Mutating a minibinder against a Chloroflexota cupin

The target is a cupin domain-containing protein from a Chloroflexota bacterium.

Target sequence: MACRRTSAGATTKPFARGRSSSRSPRGRSPRTRSRCSSRRRAATSSRRGGSGRRCSSRRRSWRDRSDVRVIKLDPRDRTKSVAEIFSGHVETLTAVGGEHSHDLRLSEVFFKDGARNRWHVHTTDQILLVTEGEGIVETNEERHDLVPGVVALVPANTRHWHGAKPGKNMTHWSILGPATTKVVD

Starting binder: QQENLTPRQRELKAAIKKVQEEFDRVYDAYSATSSPKKKAEYSRRFNELEQKLQALRRELKAQ

All structures and outcomes here are computational predictions, not laboratory measurements.

Each variant is compared with the incumbent, the best design so far, which at first is the starting binder. We begin with S43F, in the binder's second helix, where serine only grazes the target's P166. Against the incumbent, predicted binding is much weaker. The model finds no reliable pose, so there are no new contacts to inspect. A rigid aromatic ring may simply be too bulky here.

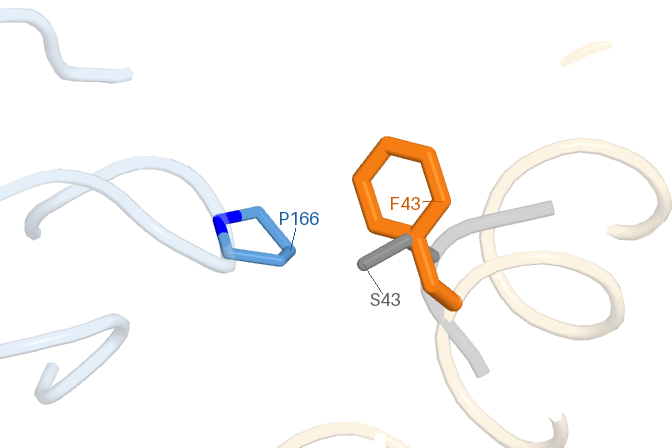
S43F near the target's P166, with the old side chain in gray, the new one in orange and target residues in blue. Each close-up shows one of several predicted models, with close polar atoms joined by dashes; the text counts only contacts that most of the models share.

Y30F/E50R changes both helices. Y30, in the first, hydrogen-bonds to the target's D113 and G167 backbone and rests against D113 and P166. E50, in the second, forms a salt bridge with the target's R143. Predicted affinity declines steeply, and the pose becomes uncertain. Losing the tyrosine hydroxyl and reversing the charge are both plausible costs, but this variant cannot separate them.

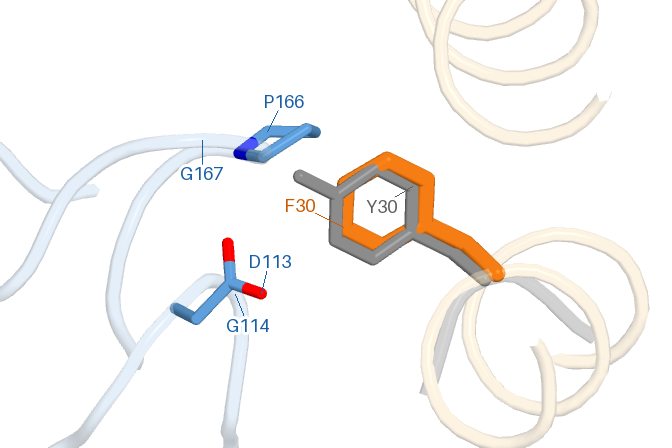
Y30F laid onto the earlier design's pose, with the target's D113, G114, P166 and G167.

D24R replaces a first-helix aspartate that pairs with the target's R116 and hydrogen-bonds to its W119. The mutation weakens modelled binding and leaves no dependable pose. Putting arginine opposite arginine probably turns an attraction into a repulsion.

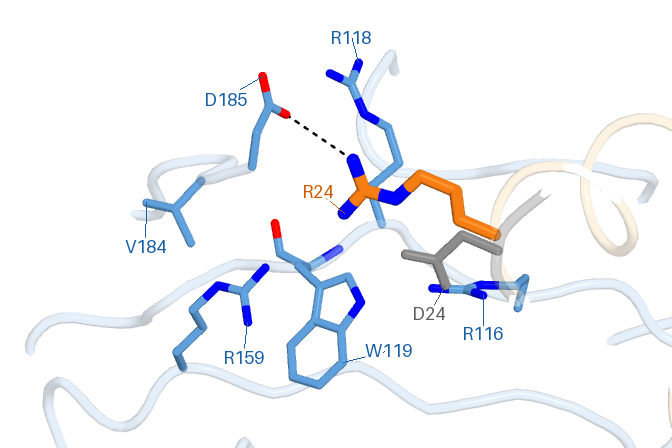
D24R with target residues including R116, R118 and W119.

One turn along, Y27R swaps out a ring that lies against the target's G114, R116 and W161 and hydrogen-bonds to its A164 backbone. The variant is predicted to be far weaker than the incumbent. The model cannot place it with confidence, though a positive charge beside R116 is again a reasonable suspect.

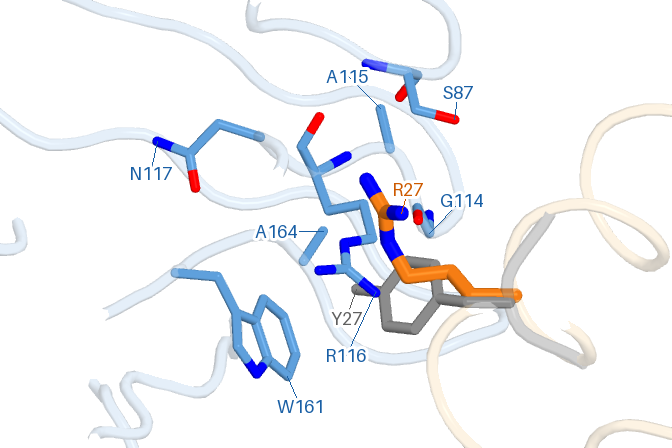
Y27R laid onto the earlier design's pose, with target residues including G114, R116 and W161.

S43I returns to the serine at the edge of the target's P166. Computed affinity improves, and this variant becomes the incumbent. Isoleucine sits against the proline ring, although the binder's D28 loses a hydrogen bond to the target's S87. Given the phenylalanine result, the site seems to suit a hydrophobic side chain of moderate size.

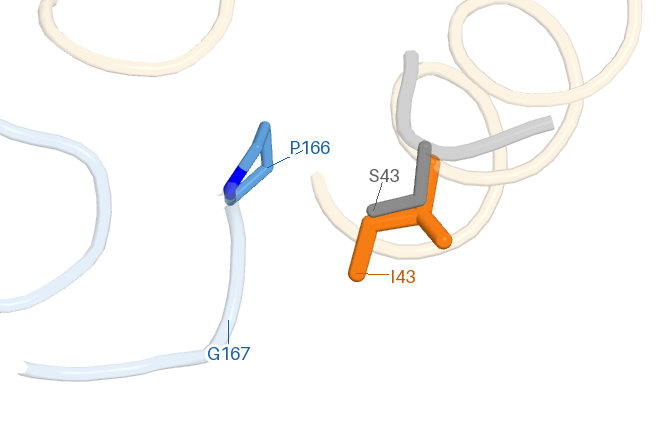
S43I with the target's P166 and G167.

Y30I removes the tyrosine that links the binder to the target's D113, P166 and G167. This is predicted to weaken binding severely, and no trustworthy pose emerges. Isoleucine has neither the ring's reach nor its hydroxyl, so it presumably cannot hold these loop residues in the same way.

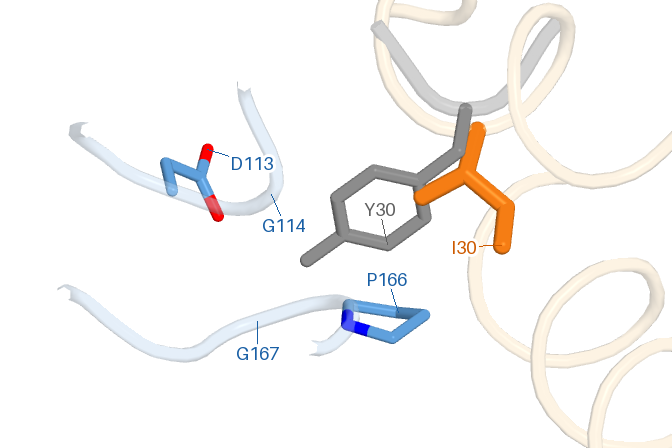
Y30I with the target's D113, G114, P166 and G167.

Toward the end of the second helix, R57F replaces an arginine that forms a salt bridge with the target's E138 and leans on its E142. Predicted binding is stronger than the incumbent's, so F57 is carried forward. The ring lies across the target's E141, E142 and R143, and the binder's L60 now reaches E141, while Y27 rearranges its contacts. Even charged residues have nonpolar stems, and covering these may be worth more than an exposed salt bridge.

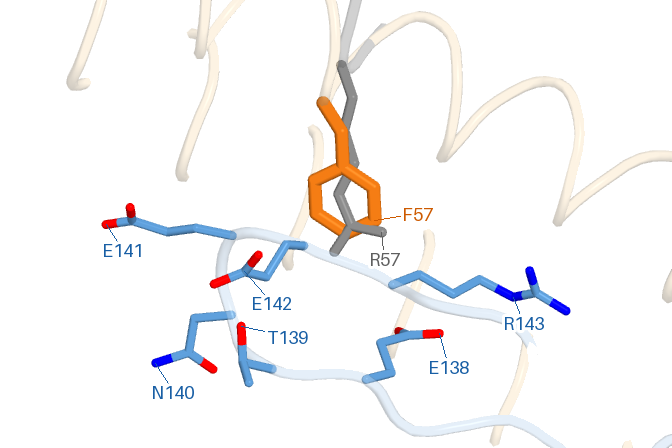
R57F with the target's E138 through R143.

Q20L alters a first-helix glutamine that rests on the target's W119 and hydrogen-bonds to its E138 and T139 backbone. Modelled affinity falls sharply. Leucine touches E138 but makes neither hydrogen bond, and the binder shifts on the target. The amide probably helps fix the binder's position, which a nonpolar side chain of similar size cannot do.

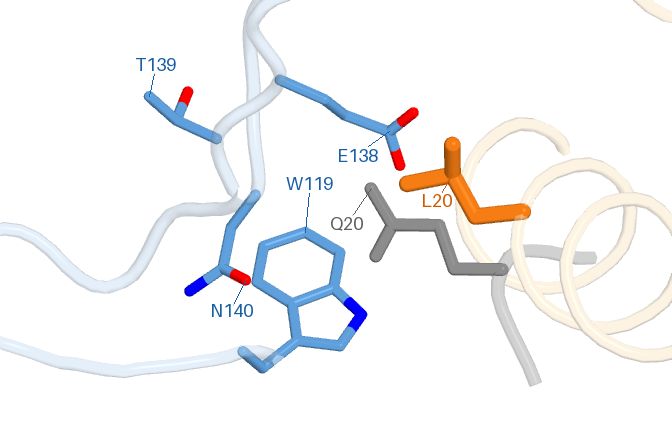
Q20L with the target's W119, E138, T139 and N140.

F57K puts lysine in place of the ring covering the target's E141, E142 and R143. The mutation greatly weakens predicted binding. Lysine makes a salt bridge with the target's E138, but the ring's contacts disappear, as does the binder's L60 contact with E141. Charge pairing looks like a poor substitute for broad packing here.

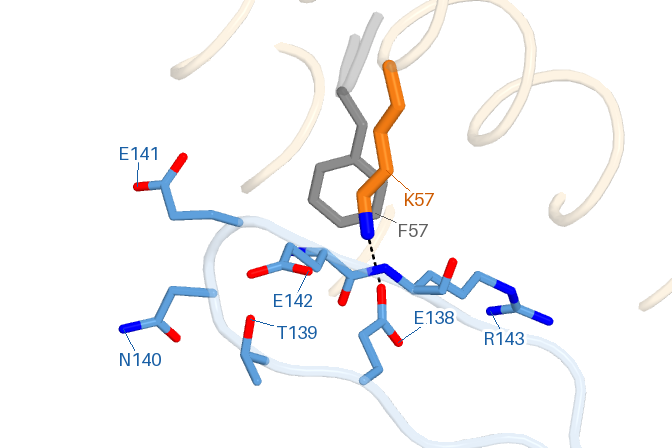
F57K with the target's E138 through R143.

S31Q lengthens a first-helix residue that has no consistent contact with the target. The variant comes out stronger than the incumbent in the prediction and takes its place. Glutamine brushes the target's G88, D113, G114 and A115. Its reach toward these loops may help, but such light contacts do not fully explain the gain.

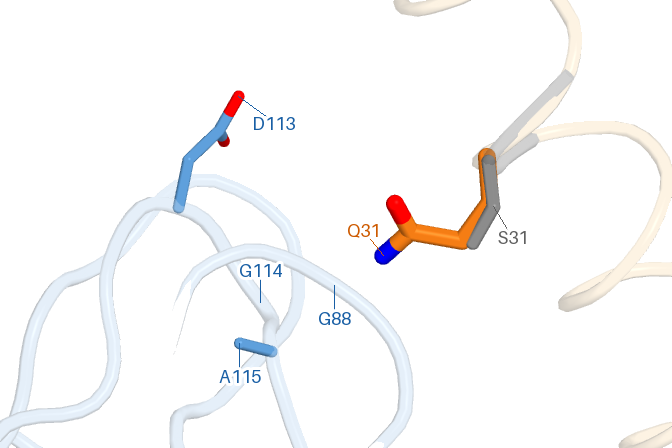
S31Q with the target's G88, D113, G114 and A115.

K13L/F57Q changes a first-helix lysine paired with the target's E141, along with the phenylalanine that now spans the target's N140 through R143. Computed affinity drops a long way. L13 still touches E141 but cannot form a salt bridge, and Q57 keeps only the E142 contact. Either loss could be responsible, or both.

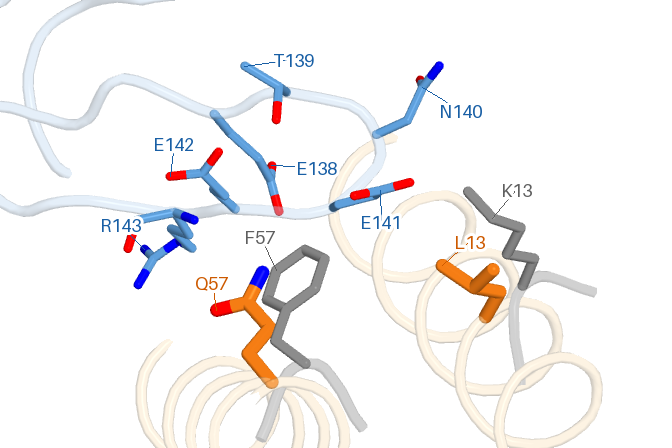
F57Q and K13L with the target's E138 through R143.

E50R, now on its own, reverses the charge of a glutamate that pairs with the target's R143 but also sits near its D145. It is predicted to weaken binding substantially. The new arginine still touches R143, but lies close to the positive charges of both R143 and the target's K165, making repulsion the likely cause. This mutation could therefore have been enough to sink Y30F/E50R, leaving the effect of Y30F unknown.

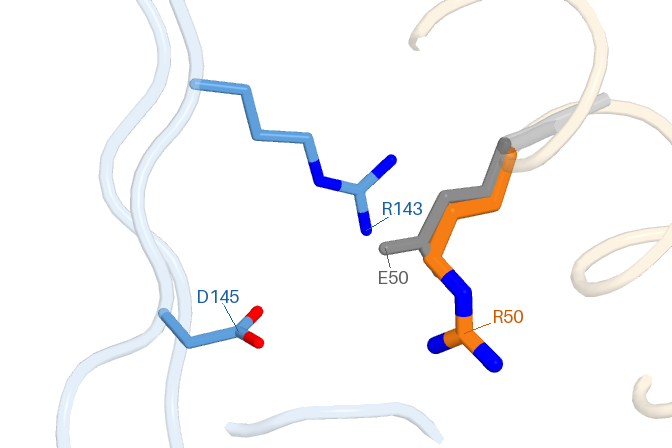
E50R with the target's R143 and D145.

L53Q/Q54D changes two second-helix neighbors. L53 lightly touches the target's E138 and R143, while Q54 just reaches R143. Against the incumbent, modelled binding is weaker. Q53 gains a hydrogen bond to E138 and D54 a salt bridge with R143, while the binder's L60 loses contact with the target's E141. The new polar contacts may not repay the cost of shedding water, but they do not explain the decline, and neither mutation can be singled out.

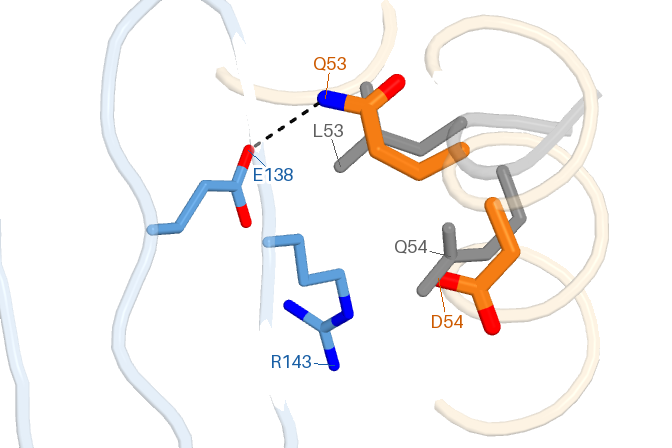
L53Q and Q54D with the target's E138 and R143.

Y27A/E50S shortens two side chains. Y27 currently lies against the target's S87 and R116 and hydrogen-bonds to the backbone of S87 and G114, while E50 has its salt bridge with the target's R143. Predicted affinity rises, and both mutations join the incumbent.

A27 only skims R116, and S50 hydrogen-bonds to R143. The binder's Q31 now settles against the target's G88 and hydrogen-bonds to the D113 backbone, and the binder's Y30 packs against D113. Alanine may give these neighbors room, and serine may keep hold of R143 without placing a negative charge near the target's D145. The credit belongs to the pair, since neither is tested alone.

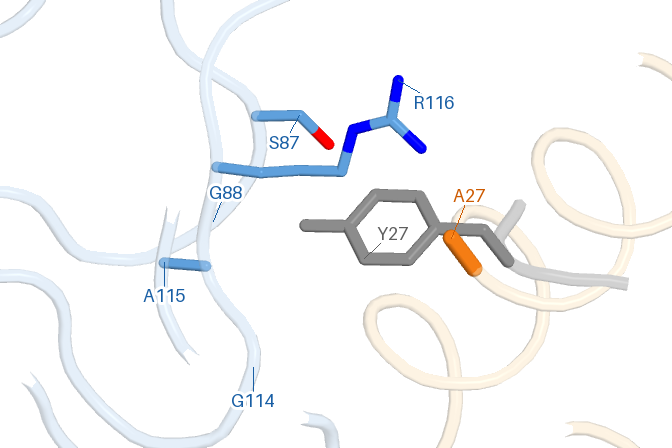
Y27A with the target's S87, G88, G114, A115 and R116.

D24L/F57R replaces the aspartate bonded to the target's R116 and W119 and the ring lying over its N140 through R143. The pair weakens computed binding by a wide margin. L24 lies against the target's R116, W119 and W161, and the binder's D28 takes over the salt bridge with R116. R57 pairs with the target's E138, hydrogen-bonds to the N140 backbone and touches E142. Giving up the aspartate and the ring probably outweighs these gains, though the share of each is unknown.

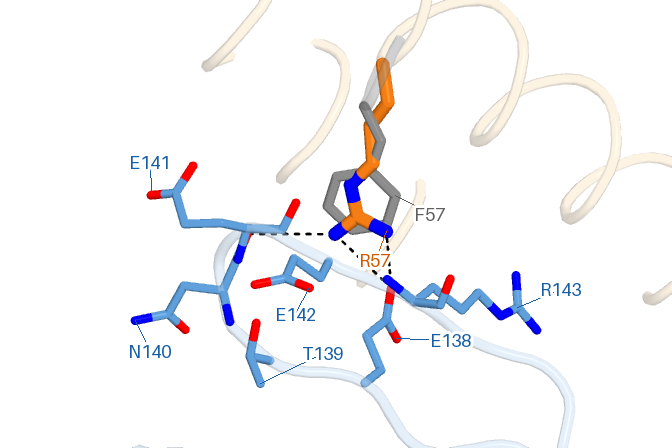
F57R with the target's E138 through R143.

F57Q alone swaps that same ring, spanning the target's N140 through R143, for a neutral amide. The variant is predicted to be weaker than the incumbent. Glutamine touches E141 and E142 but misses N140 and R143. As with lysine and arginine, a flexible polar side chain seems to cover this stretch less well than a flat ring.

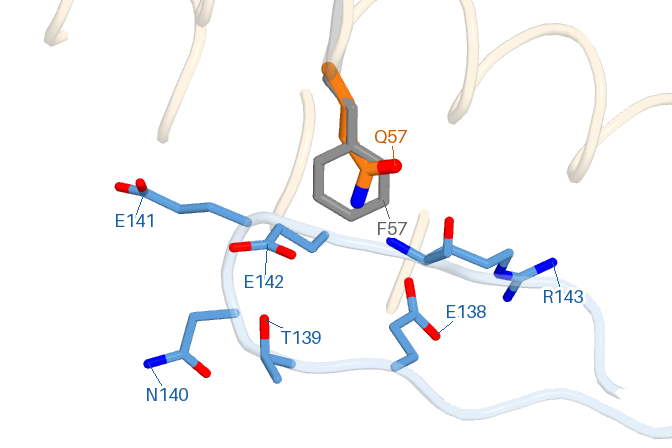
F57Q with the target's E138 through R143.

The best design overall carries Y27A/S31Q/S43I/E50S/R57F. It is predicted to bind much more strongly than the starting binder, and the model is confident in its interface.

Final binder: QQENLTPRQRELKAAIKKVQEEFDRVADAYQATSSPKKKAEYIRRFNELSQKLQALFRELKAQ

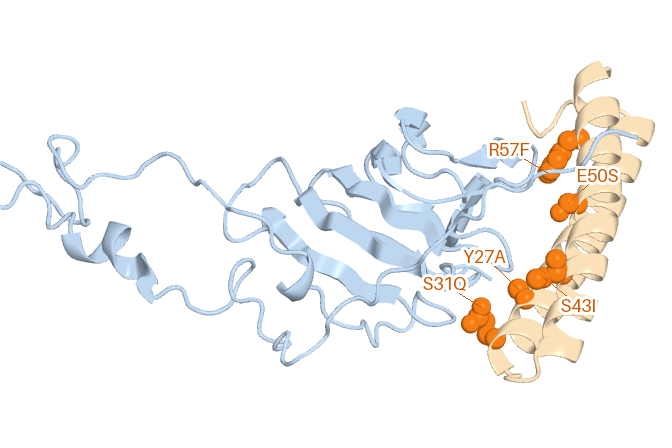
The final complex, with the target in pale blue, the binder in pale orange and side chains that differ from the start as orange spheres.

For this target, the predictions favor precise polar contacts along the binder's first helix: Q20 to the target's E138 and T139, D24 to R116 and W119, Y30 to D113 and G167, and Q31 to the backbone of D113 and G114. On the second helix they favor hydrophobic packing, with a midsized I43 against the target's P166 and an aromatic F57 across N140 through R143. Small residues at binder positions 27 and 50 do well together.

Other contacts support the modelled interface without having been tested individually. The binder's K13 and K39 pair with the target's E141 and D113, respectively, while F23 lies on R143 and W161, F46 on P166, and L60 on E141.

The predictions argue against arginine at binder positions 24, 27 and 50, where the target already presents positive charge. They also disfavor phenylalanine at 43, leucine at 20, isoleucine at 30, and trading the ring at 57 for a polar side chain, even one that makes a salt bridge.